# Designing a minibinder for a MarR family regulator

The target is a MarR family DNA-binding transcriptional regulator from Abditibacterium utsteinense.

Target sequence: MQMRKISFQWKPGFGPGGLISRAARLSARIGDSQLEKLGVTTGQLPVLALLKDGSSLSQKDLADLVRVEQPTMALTLTRMERDGLITRQPNPDDKRSSLITITTTALSKMPEIFDILRQGADETLANFSDAEKEMLTELLKRYLGNLEEMLDKRSRS

Starting binder: YSEEVKEQLRVLSEYYERGYKSAEEVREVGREFMEDPVFRRLYEESEDLREVFLAFYNYYMKKLS

The two are predicted to dock like this:
């Protein structure tokens, strides 16, 4: 194994963080265009993924699991409810909150949603070997794990 | 949804999250679901589960046929 002669140097906007931010923005732009005919945006996908088994979750739970601020989740859910993708029910265990559930309309769109996302991933990775795809996935999982730990430590303190 | 229906929605999600290369693969998946006595019963009892299963099945049959 050949050791590097100089250490990796992080530069704002050009290191892994900047590249990940740009990849996320471009992926969302492409995904929003591809999903437009289904009435779904990429920002709504994490909510749909959490609810696709028919589970009911509060806004607070959804915001915590998706790792976004409450006002952001509130806006997302309001738009999804307007568009018939979710419904709200009273929370029998907490009168101050409601439970969010996916609609049959949204559930019926999930097969095509996943097919579109799979095709987009295939196109994005078309010139990657299987080993490169696996490595990229593992490195990104580790990167995410470190970020999630940083968030959890700040919540505890 | 009942706990039994939620379990079937979870199982179904595993299937539509896969890619399919042929209509034959999708037909085999459909047979597996319809041969499962638990799924068959819930399919007859839950209009929503029926609708979601048919959305999966018909989407892929149309795409791959």

Every structure and binding effect described here is a computed prediction, not a measurement.

1. Following S13E, the target is predicted to be bound far worse than by the reference, our best design so far and for now the starting binder. S13, in the binder's first helix, rests against target K52. Glutamate adds a salt bridge to that lysine, but binder E17 loses its own, and binder Y60 loses a hydrogen bond to target D115. The longer side chain may crowd a spot suited to a small one.

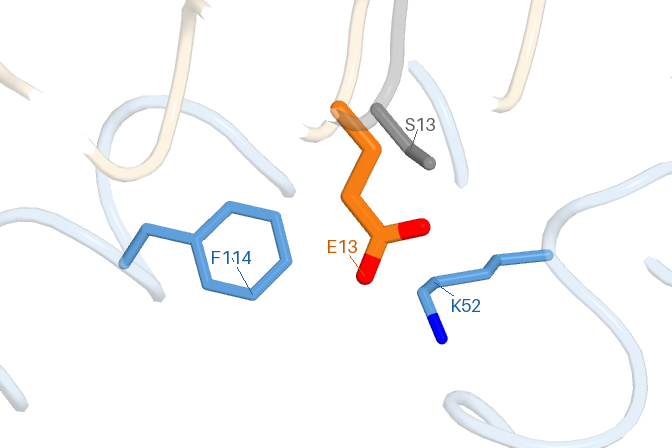
S13E beside target K52 and F114, with the old side chain gray, the new one orange and target residues blue. Throughout, dashed lines are the polar contacts of just the one model drawn; the text goes by what most predictions agree on, which may be fewer bonds.

2. For the L9V mutant, we'd expect much weaker binding than the reference's. Both side chains lie against target D53 and L107 from helix 1. Elsewhere, binder Y1 gains a hydrogen bond to the backbone of target I102, while Y60 loses one to target R118. Shorter, β-branched valine probably fills the space less well than leucine.

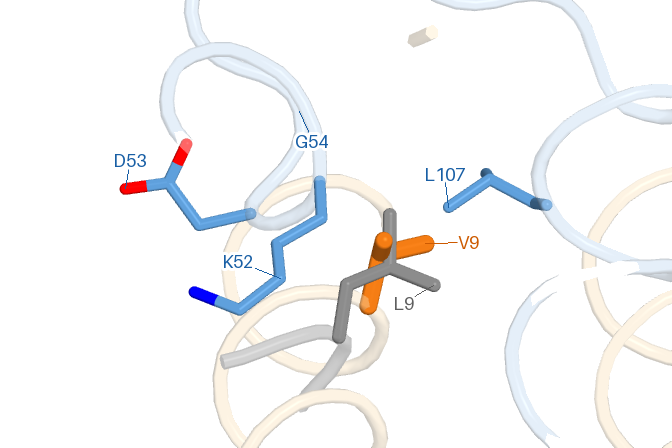
L9V with target K52, D53, G54 and L107.

3. The Y16M mutant, modelled with the target, seems no different as a binder. Methionine keeps this helix 1 position's contacts with target M110, P111 and F114, and its backbone hydrogen bond to R118. A flexible hydrophobic chain can apparently replace the ring on this greasy patch. Y60's bond to D115 disappears again, without evident cost.

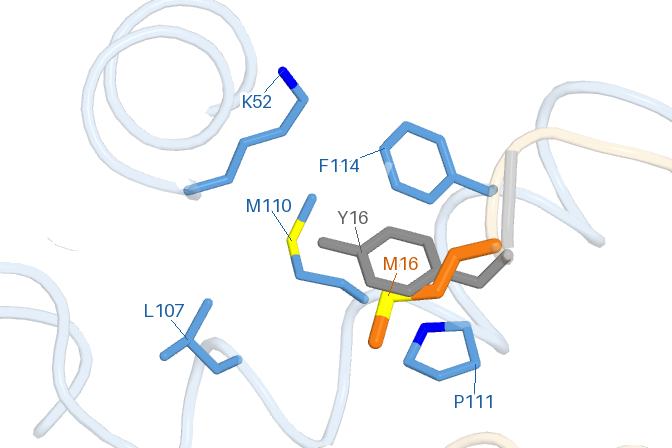
Y16M with target K52, L107, M110, P111 and F114.

4. Adding K6R, E17N, R18Q and Y60T together should make binding much weaker. R6, in helix 1, gains hydrogen bonds to target S55 and the G54 backbone. However, N17 loses the K52 salt bridge and only grazes target F114 and R118. Q18, in the following loop, and T60, in helix 4, have no lasting target contact. All three had hydrogen-bonded to R118, so losing that hold is a plausible cause, though no single swap can be blamed.

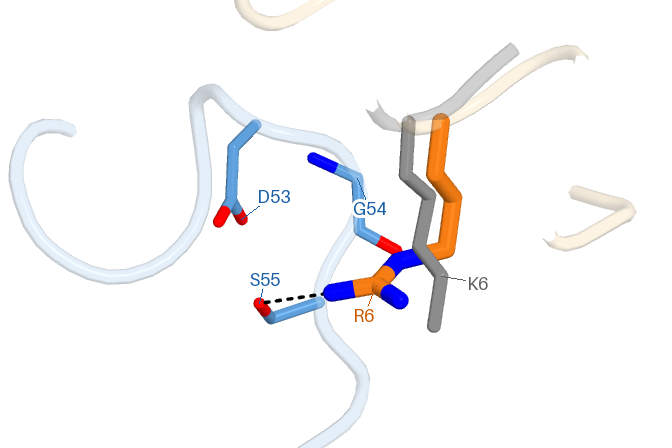
K6R, one of this mutant's swaps, with target D53, G54 and S55.

5. With Y16R, predicted binding is greatly diminished. Arginine still meets target M110 and P111, but the F114 contact and the backbone bond to R118 are gone. Since methionine is tolerated, the likely trouble is putting a charge on a hydrophobic patch, close to the target's own positive R118.

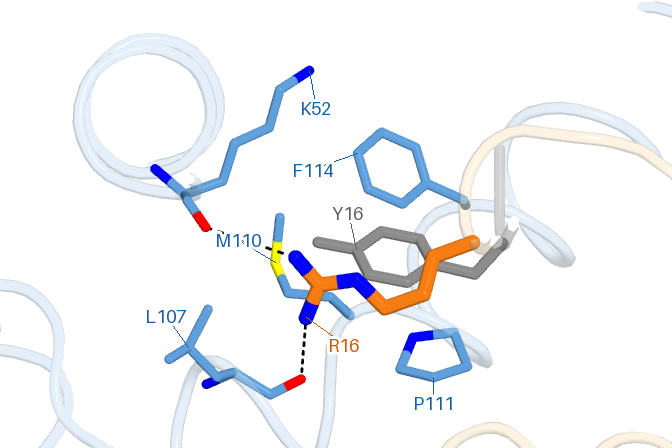
Y16R with target K52, L107, M110, P111 and F114.

6. Following R10W, the model has the target bound better, and this mutant becomes the reference. Old and new side chains both lean on target D53 from helix 1, while binder Y1 gains hydrogen bonds to the backbone of target I102 and T104. The broad indole ring may settle this end of the binder, but its own contacts don't explain the gain.

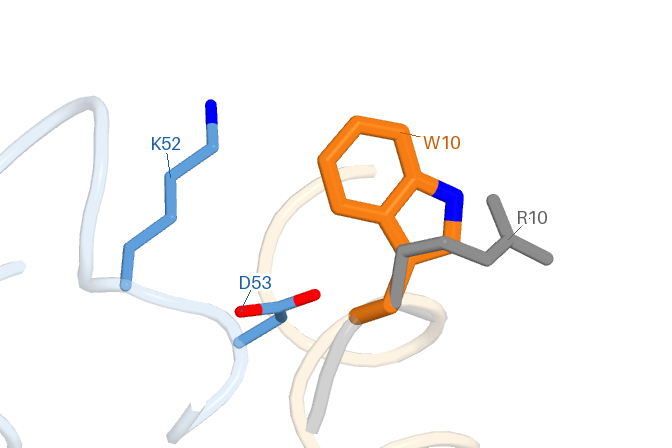
R10W with target K52 and D53.

7. For L9E, we'd expect binding to fall far below the reference's. The model finds no reliable arrangement of the complex, so there are no new contacts to read. Leucine sat against target D53 and L107, and glutamate would plausibly be repelled by the first and poorly matched to the second.

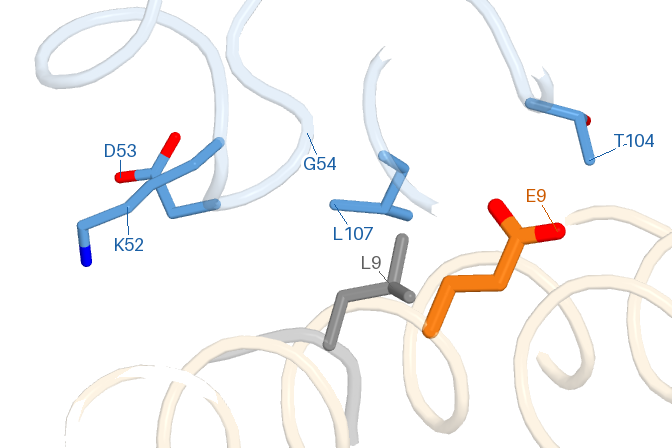
L9E with target K52, D53, G54, T104 and L107.

8. The S46D mutant looks about as good a binder as the reference in the model. Neither residue at this loop position keeps contact with the target, which probably explains why the added charge matters little. The reference keeps serine.

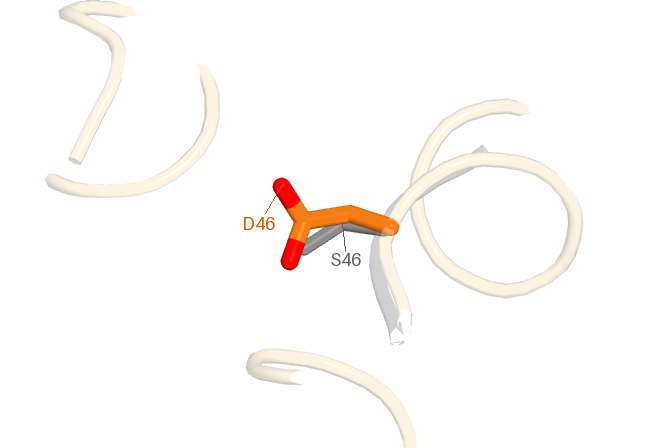
S46D, with no target residue near enough to draw.

9. Adding K6Q, W10R, E14I and S46D together should make binding tighter, and this mutant takes over as the reference. Q6 keeps lysine's contacts with target D53 and G54 and also reaches S55. The restored R10 still rests on D53, while I14, in helix 1, and D46 make no sustained target contact. Binder Y1 now packs against target I102, and binder Y59 against P111. The gain belongs to the set, and shows that tryptophan at position 10 is dispensable in this company.

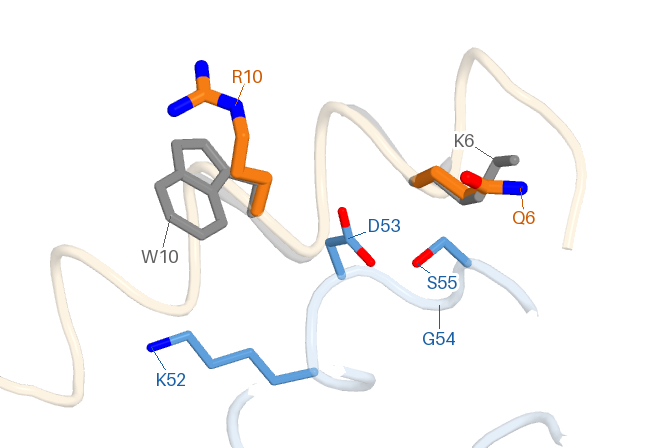
K6Q and W10R with target K52, D53, G54 and S55.

10. With E51K, predicted binding is preserved, and the reference stays. E51, in helix 4, only brushes target T104 and S108. Lysine settles against T104, and Y60 regains its bond to D115. Tolerance of a charge reversal suggests a peripheral position, beside uncharged neighbours.

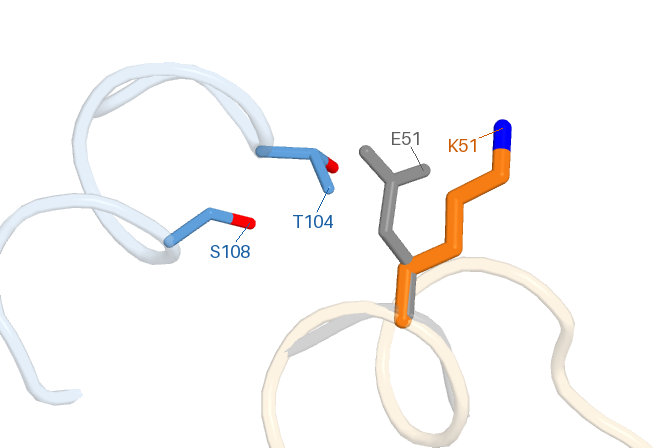
E51K with target T104 and S108.

11. Following S13A, G19E, E51Q and Y59T together, the target is expected to be bound far worse. No trustworthy model of the complex emerges. In the reference, S13 touches target K52, loop residue G19 skims R118, and E51 is marginal. Y59, in helix 4, covers target P111, E112 and D115 and hydrogen-bonds to D115. Threonine is unlikely to span that surface, but the other swaps could also be responsible.

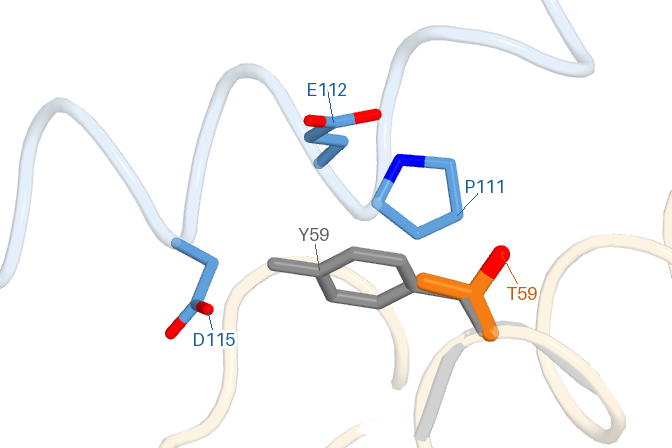
Y59T, with the mutant laid onto the earlier design's pose, beside target P111, E112 and D115.

12. For E51R, we'd expect binding on par with the reference's. Arginine turns glutamate's glancing contact into packing against target T104 and a hydrogen bond to T105. As with lysine, the extra contact brings no clear benefit, perhaps because water competes well at the rim. E51 stays.

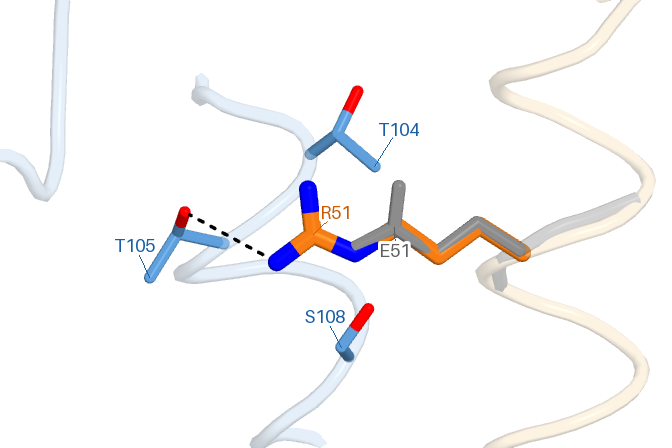
E51R with target T104, T105 and S108.

13. Modelled in the complex, the E17Q mutant appears to match the reference, which is retained. Glutamine gives up the salt bridge to target K52 but keeps the F114 contact and the backbone bond to R118. That suggests reach matters more than charge here, consistent with the shorter asparagine losing its grip in mutant 4. It also makes this bridge an unlikely sole explanation for the S13E result.

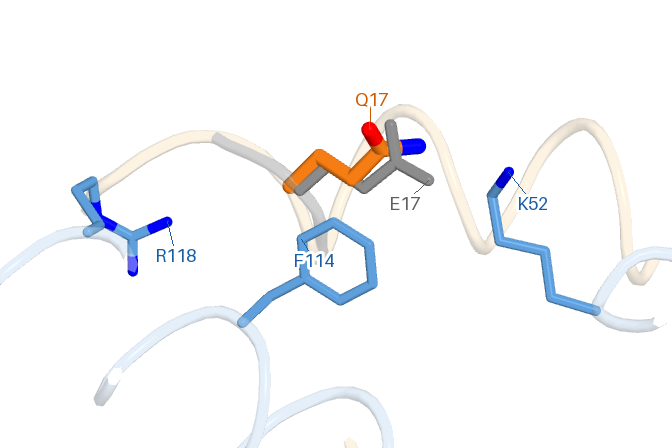
E17Q with target K52, F114 and R118.

14. Adding R18G should weaken binding sharply. R18 hydrogen-bonds to target R118 through its backbone, yet glycine hardly reaches that residue. Binder Y16 also loses its bond to R118, E17 loses its salt bridge, and binder K63 ends up near the like-charged R118. Arginine may hold the loop after helix 1 in shape, which would also fit the contact lost with glutamine in mutant 4.

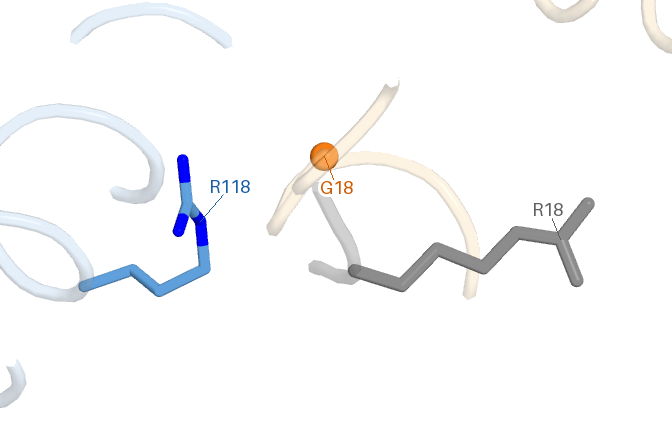
R18G with target R118.

15. With D48T, computed binding is essentially unchanged, so D48 stays. Both residues sit against target T104 from helix 4, and threonine adds a hydrogen bond to it. Binder R10 gains a salt bridge to D53 and Y60 a bond to D115, while Y59 slips off P111. Either small polar residue seems to suit this spot.

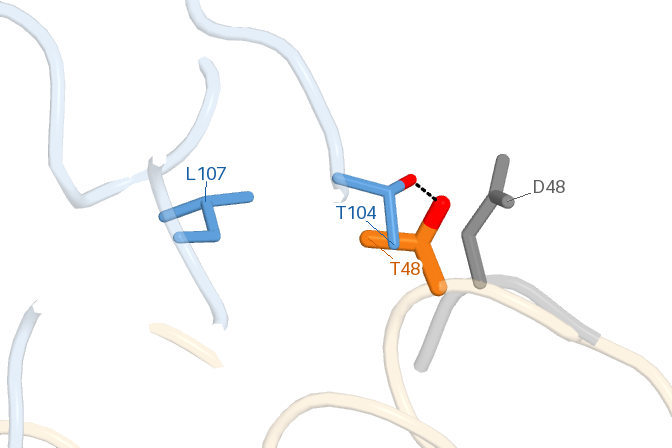
D48T with target T104 and L107.

16. Following Q6K, the target is predicted to be bound about as well as by the reference. Lysine keeps only the G54 contact, giving up D53 and S55. Because this swap undoes one part of mutant 9 at no clear cost, glutamine alone is unlikely to explain that mutant's gain.

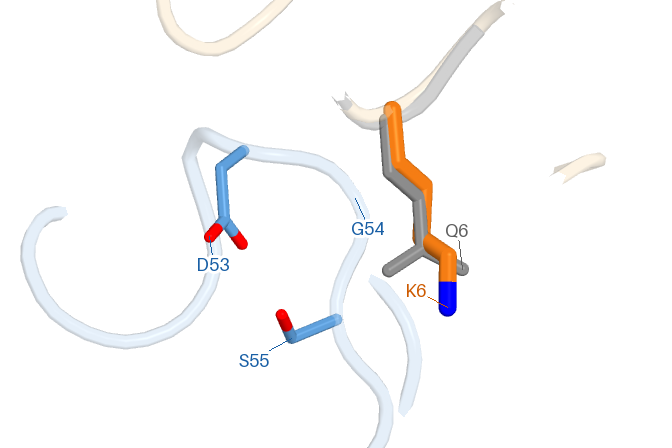
Q6K with target D53, G54 and S55.

The best design overall is mutant 9, which differs from the start by K6Q, E14I and S46D. It is predicted to bind better than the starting binder, with a confidently modelled interface.

Final binder: YSEEVQEQLRVLSIYYERGYKSAEEVREVGREFMEDPVFRRLYEEDEDLREVFLAFYNYYMKKLS

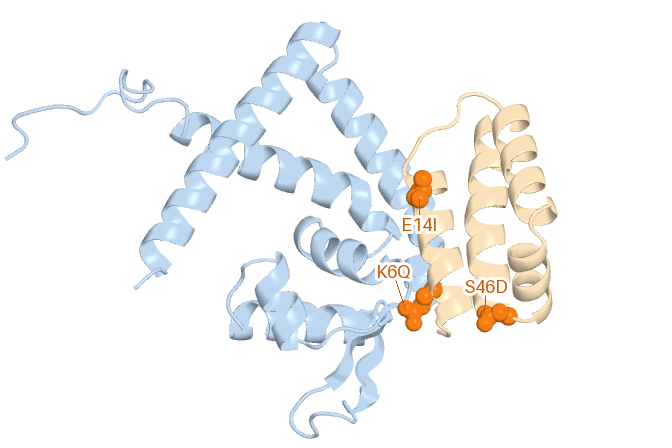
The final complex, with the target pale blue, the binder pale orange and side chains that differ from the start as orange spheres.

So what does this target want? The predictions favor hydrophobic side chains against its L107, M110, P111 and F114: leucine at binder position 9, and tyrosine or methionine at 16. They also favor keeping the small S13 beside target K52, glutamate or glutamine at 17, and arginine at 18, with the backbone of binder residues 16 to 18 holding target R118.

In helix 4, the modelled interface rests on V52, A55 and F56 against target L107, S108 and P111, and on Y59, Y60 and K63 around target D115. Binder Y1 grips target I102 and T104 at the other end. None of these was swapped alone, so their individual worth is uncertain. Binder positions 6, 10, 46, 48 and 51 look more forgiving.

The predictions argue against shortening or charging L9, putting arginine at 16, glutamate at 13 or glycine at 18, and counting on an extra hydrogen bond or salt bridge to tighten binding by itself.